# Side-chain edits in a minibinder against a bacterial aminocarboxymuconate-semialdehyde decarboxylase

The site on this target, a bacterial aminocarboxymuconate-semialdehyde decarboxylase, poses a mixed chemical problem. A binder must pair with the backbone of an exposed strand, cover the hydrophobic helix surface beside it, and accommodate charges of both signs around the rim. All structures and binding outcomes here are computed by a model, and none is measured.

Target sequence: MSKPSKASNIVLHAPARKVEPGHRLPSLGARLNRFYLSNAIGQPTETTIALSHLIFSGVFDRFPRLKVVGAHGGGYLPAYIGRSDHTWRVRPEARSCAREPSSYLRNIWVDTVVFDRQRLADLVRYMGADRVMFGTDYPFDMADCRPDQVASALNEADRVAVMGGTAAALFDL

Starting binder, 75 residues: GEVREIDLRTNPEARTLDELIRLVVEEEAARDPDRIVVIDPARVPSLDGDGEELAAVLRFFDASGRQVLRAILRD

In the starting model, the binder's first helix lies across target Ile49, Ala50, His53, Leu54, Val59, Phe63 and Leu66. Its second strand forms backbone hydrogen bonds with target Lys67, Val69 and Ala71, and its third strand reaches target Tyr138 and Phe171. Each variant is made from, and compared with, the best design so far.

## 1. R35N

R35N in the binder is expected to leave affinity for the target essentially intact. This loop residue, just before the second strand, bonds to target Lys67 backbone to backbone. Asparagine keeps that bond although the binder repositions, which suggests that the arginine side chain contributes little. The starting design is kept.

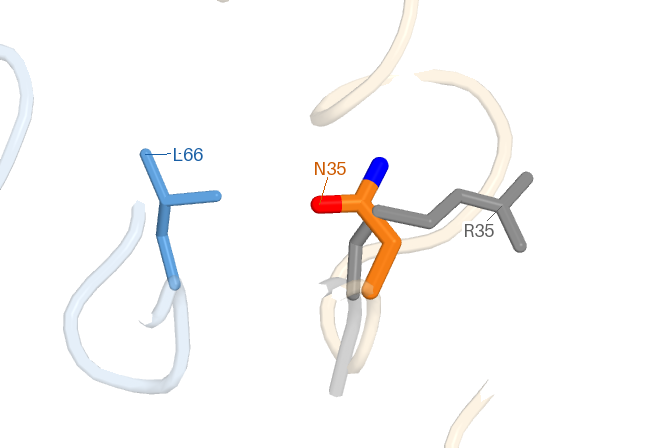
Binder edit R35N beside target Leu66, with the old side chain gray, the new one orange and target residues blue. Throughout, dashed lines are the polar contacts of just the one model drawn; the text goes by what most predictions agree on, which may be fewer bonds.

## 2. A42R

The forecast for A42R is a gain in affinity. In the binder's second strand, alanine touches target Gln43, whereas arginine reaches Phe140 and forms a salt bridge with Asp141. Its long chain and charged tip plausibly suit this aromatic and acidic loop.

Binder Pro41 also gains packing and a backbone hydrogen bond with target His72, and binder Arg43 bonds to target Ser38. The backbone bond from binder Gly65 to target Tyr138 is lost. A42R is carried forward.

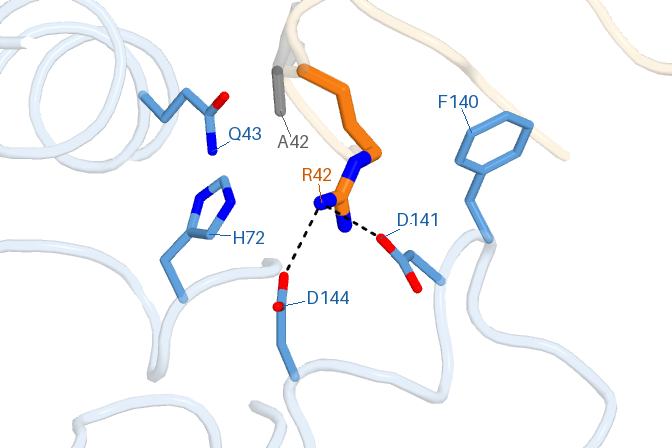
Binder edit A42R with target Gln43, His72, Phe140, Asp141 and Asp144.

## 3. L17R

L17R yields a binder predicted to grip the target about as firmly as the best design so far. Leucine in the first helix only grazes target Glu46, while arginine forms a salt bridge with it. However, binder Asp18 loses its hydrogen bond to target His53 and now lies near the like charge of Glu46, which may cancel the benefit. The edit is not adopted.

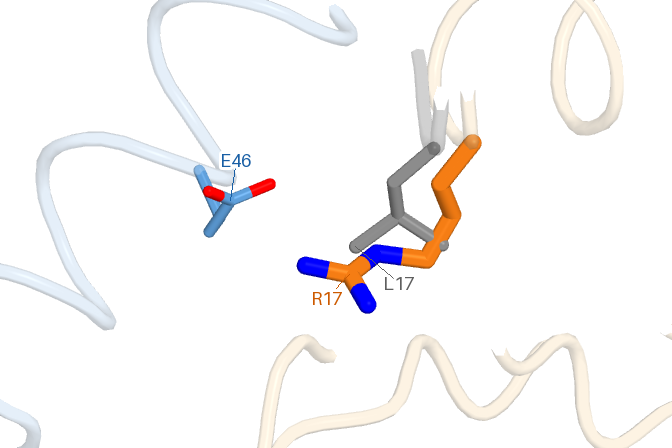
Binder edit L17R with target Glu46.

## 4. P33M

P33M is expected to lower affinity sharply. Proline, in the loop after the binder's first helix, rests against target Arg65, which methionine scarcely reaches. The binder settles differently, and its Asp18 leaves target Ile49 and His53 for Ser57. Proline's ring restricts the backbone, so it may hold the helix and the following strand in the arrangement that fits this site. Proline stays.

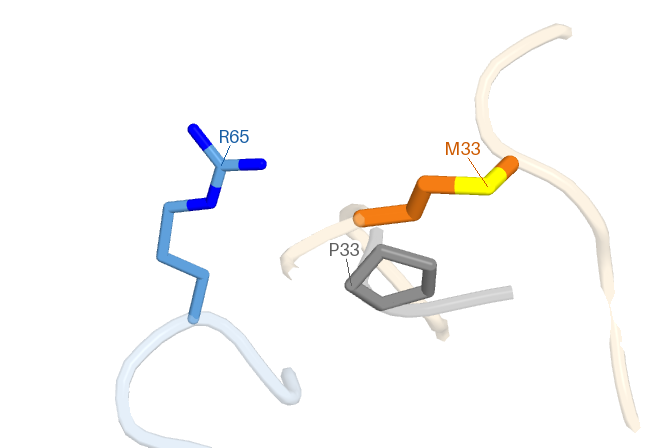
Binder edit P33M with target Arg65.

## 5. R43P

For R43P, the prediction is no real difference in affinity. Arginine at this second-strand position contacts target Tyr36, hydrogen-bonds to Ser38 and makes a backbone bond to Gln43. Proline retains only a marginal contact with target Gln43, so those interactions appear dispensable. The edit is not carried forward.

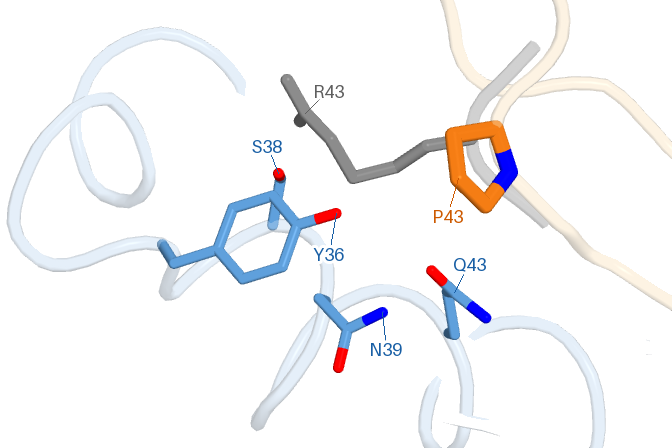
Binder edit R43P with target Tyr36, Ser38, Asn39 and Gln43.

## 6. R43E

R43E gives a binder modelled to hold the target about as tightly as the best design so far. Glutamate gives up the contacts with target Tyr36 and Ser38, lying instead against Asn39 and Gln43 and hydrogen-bonding to the latter. These uncharged polar neighbors can partner either charge, and with proline also tolerated, the position seems permissive. Arginine remains.

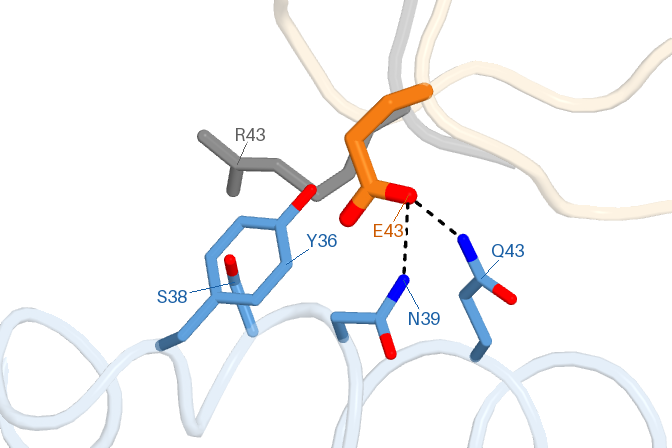
Binder edit R43E with target Tyr36, Ser38, Asn39 and Gln43.

## 7. V38W

V38W is expected to leave affinity about where it is. Valine, in the middle of the binder's second strand, contacts target Val69, and tryptophan extends to Met133 and Phe171 as well. The binder also moves, so fitting the large ring may cost as much as the added hydrophobic contact returns. Valine is retained.

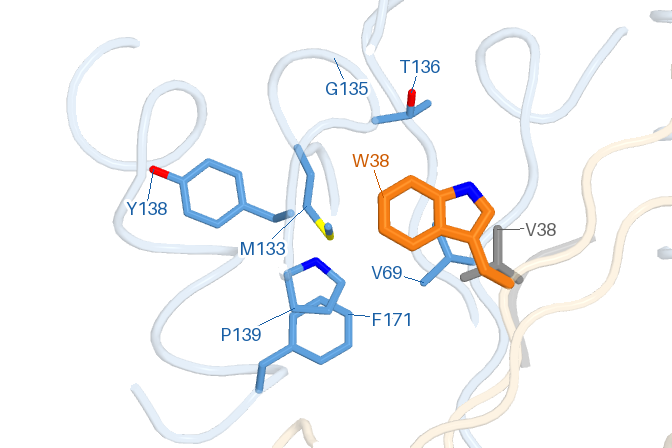
Binder edit V38W with target Val69, Met133, Tyr138, Pro139 and Phe171.

## 8. I39L

The modelled result of I39L is no appreciable change in affinity. Both second-strand residues lie against target Val68 and make backbone bonds to Val69 and Ala71. Leucine adds target Ala50 and Leu51, with some movement of the binder. Either aliphatic shape appears adequate while the strand pairing holds, and isoleucine stays.

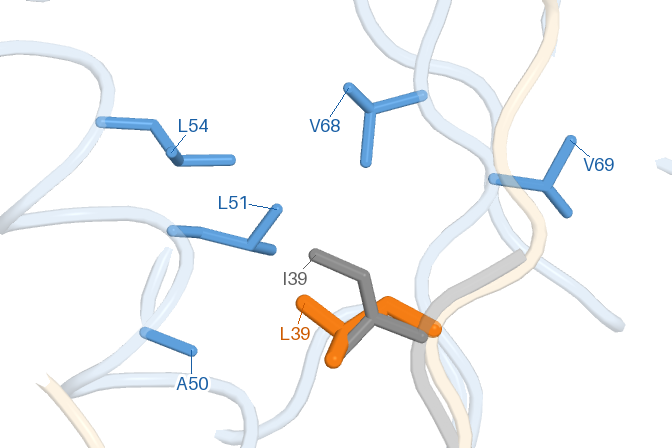
Binder edit I39L with target Ala50, Leu51, Leu54, Val68 and Val69.

## 9. G65A

G65A yields a binder predicted to grip far less firmly than the best design so far. The loop glycine only brushes target Phe171, and alanine has no consistent target contact. Yet the binder relocates: its Val37 loses target Val68, and its Arg4 forms backbone bonds with target Asn9 and Val11.

So slight a local contact cannot explain the loss. Glycine adopts backbone angles that are unfavorable for other residues, and the loop may depend on this. The edit is discarded.

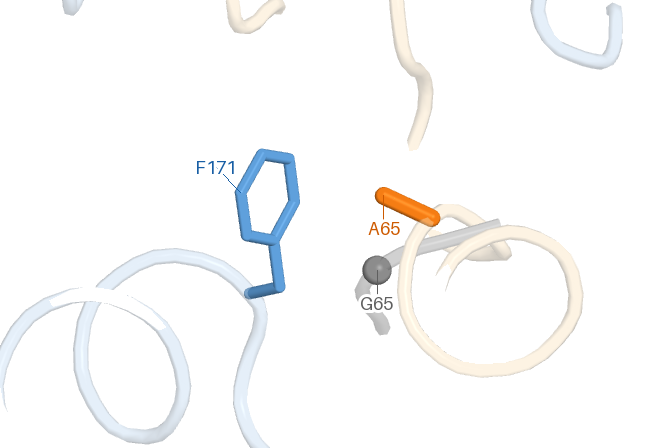
Binder edit G65A with target Phe171.

## 10. F61I

F61I is expected to lower affinity for the target. Phenylalanine in the binder's third strand lies against target Phe171. Isoleucine still touches that residue, but the binder's placement changes. A branched aliphatic chain probably reproduces the fit between two aromatic rings poorly. Phenylalanine is kept.

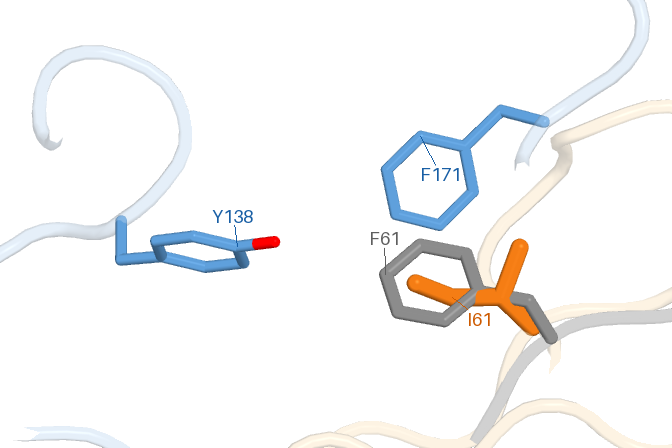
Binder edit F61I with target Tyr138 and Phe171.

## 11. R15E

The outlook for R15E is little change in predicted affinity. This binder loop arginine has only glancing contacts with target Val19, His23, Arg24 and Leu25, and glutamate makes no lasting contact. A negative charge might seem better suited to target Arg24, but no salt bridge forms. The position appears too peripheral to matter, and the edit is not adopted.

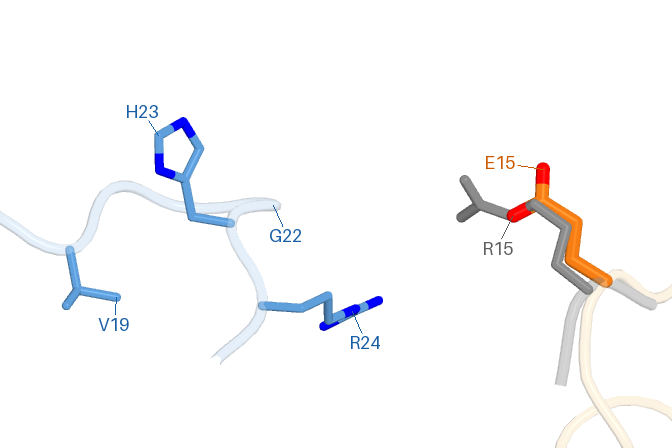
Binder edit R15E with target Val19, Gly22, His23 and Arg24.

## 12. F61L

F61L produces a binder computed to hold the target less firmly than the best design so far. Leucine keeps the contact with target Phe171 and adds Pro139, but the binder shifts and its Val37 loses target Val68. Since both leucine and isoleucine fall short, hydrophobicity alone seems insufficient, and the size or flat face of the ring probably matters. Phenylalanine again stays.

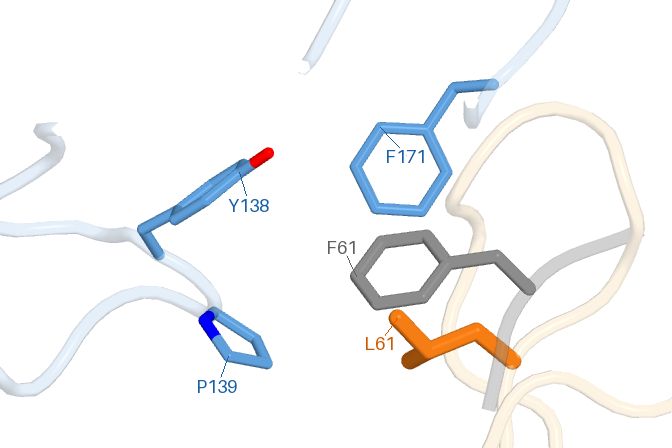
Binder edit F61L with target Tyr138, Pro139 and Phe171.

## 13. D75W

D75W is expected to leave affinity largely unchanged. The binder's C-terminal aspartate makes faint contact with target Arg24 and Ser27, while tryptophan lies against Glu46. Binder Leu54 loses its own contact with that glutamate, and the bond from binder Asp18 to target His53 disappears. The ring offers the carboxylate no complementary charge and may simply trade one contact for another. It is not retained.

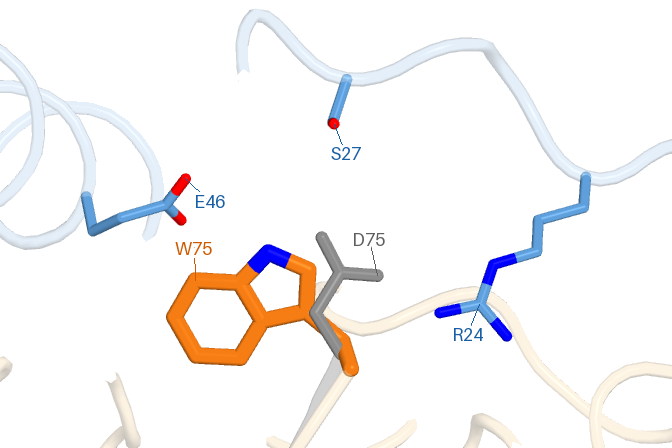
Binder edit D75W with target Arg24, Ser27 and Glu46.

## 14. D18L

The prediction for D18L is no meaningful difference in affinity. Aspartate in the binder's first helix contacts target Ile49 and His53 and hydrogen-bonds to the histidine. Leucine touches both residues without the bond. Either the bond is worth little or nonpolar contact compensates for it. Aspartate remains.

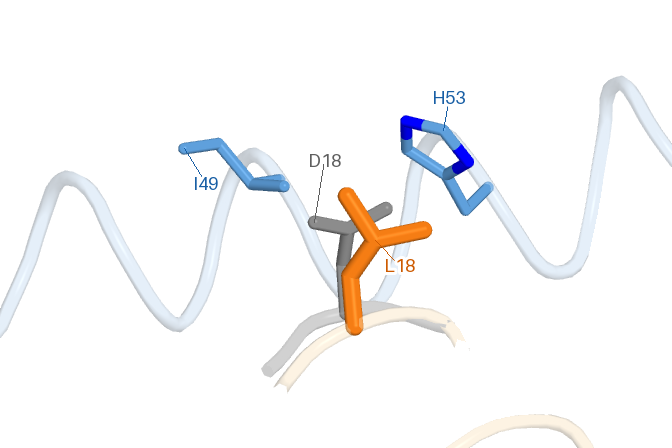
Binder edit D18L with target Ile49 and His53.

## 15. D75R

D75R yields a binder predicted to grip more firmly than the best design so far. In place of aspartate's faint contacts with target Arg24 and Ser27, arginine forms a salt bridge with Glu46, and other contacts are undisturbed. Tryptophan also removes the acidic side chain and reaches Glu46, but without a predicted gain, so the positive charge is the likely cause. Unlike L17R, this edit preserves the bond from binder Asp18 to target His53. D75R is carried forward.

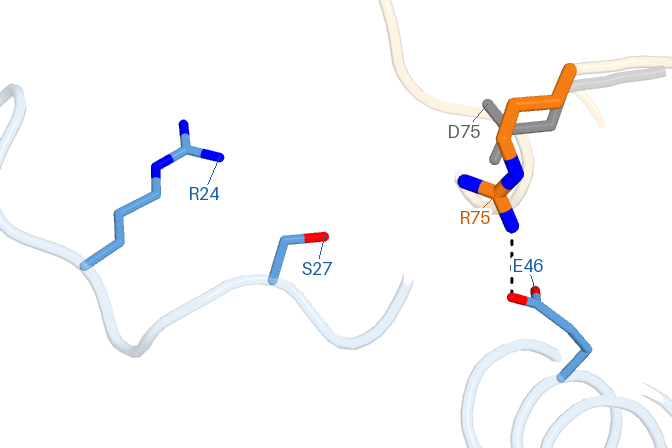
Binder edit D75R with target Arg24, Ser27 and Glu46.

## 16. R42A

R42A, which restores the starting residue, is expected to lower affinity. Arginine lies against target Phe140, whereas alanine only skims Gln43, and the binder changes position. The salt bridge to target Asp141 is already absent from the model of the best design so far, so contact with Phe140 looks like the more consistent contribution. Arginine is kept.

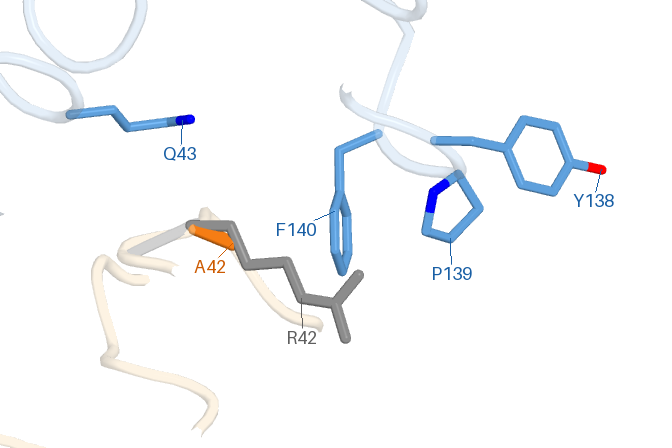
Binder edit R42A with target Gln43, Tyr138, Pro139 and Phe140.

## 17. I36V

For I36V, the model points to no real difference in affinity. At the start of the binder's second strand, both residues contact target Lys67, Leu170 and Phe171. Valine retains the branched, hydrophobic character that suits a strand, and isoleucine's extra carbon appears unnecessary. The edit is not adopted.

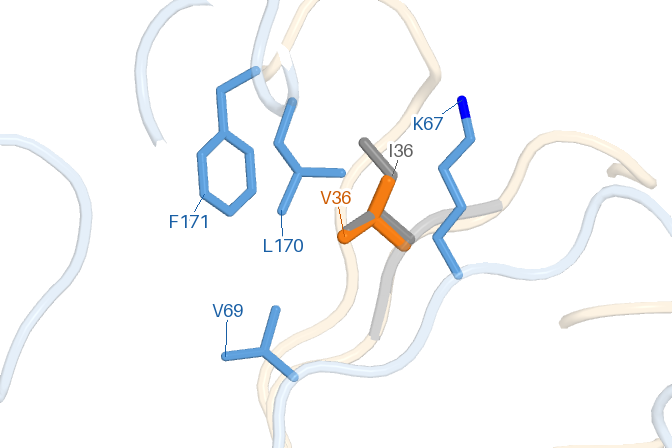
Binder edit I36V with target Lys67, Val69, Leu170 and Phe171.

## The final design

The best design overall is A42R/D75R. Its predicted binding is far better than that of the starting design, and its interface is modelled with confidence.

Final sequence: GEVREIDLRTNPEARTLDELIRLVVEEEAARDPDRIVVIDPRRVPSLDGDGEELAAVLRFFDASGRQVLRAILRR

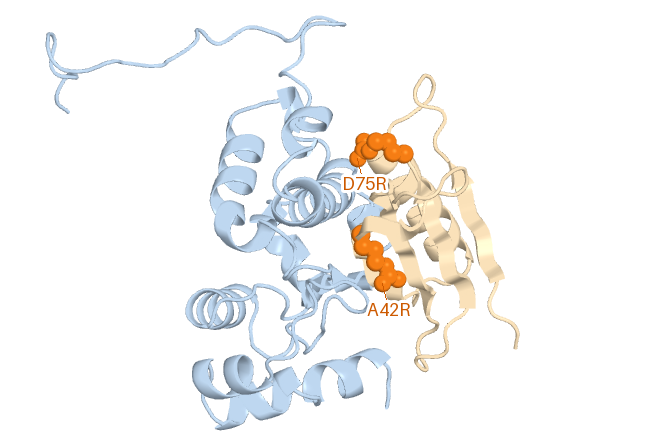
The whole final complex, with the target pale blue, the binder pale orange and the side chains that differ from the start shown as orange spheres.

## What the target wants from a binder

The predictions favor a paired strand flanked by hydrophobic contacts. Binder residues 35, 37 and 39 bond through their backbones to target Lys67, Val69 and Ala71, with nonpolar side chains at binder positions 36 to 39. Binder Ile21, Val25, Ala29 and Ala30 cover the adjacent hydrophobic surface, while Glu26 and Asp34 pair with target Arg62 and Arg65. These six binder residues are not edited, so their individual importance is untested.

The predicted gains come from two arginines at the rim: one at binder position 42 that reaches target Phe140, and one at 75 that pairs with target Glu46. The models also favor phenylalanine at binder position 61 against target Phe171, along with Pro33 and Gly65, which probably shape the binder's loops.

The changes to avoid, by these predictions, are replacing that proline or glycine, making position 61 aliphatic, and shortening position 42 to alanine. Binder positions 15, 17, 18, 35, 36, 38, 39 and 43 tolerate the substitutions tried, but added contacts or a new salt bridge there bring no clear gain in computed affinity.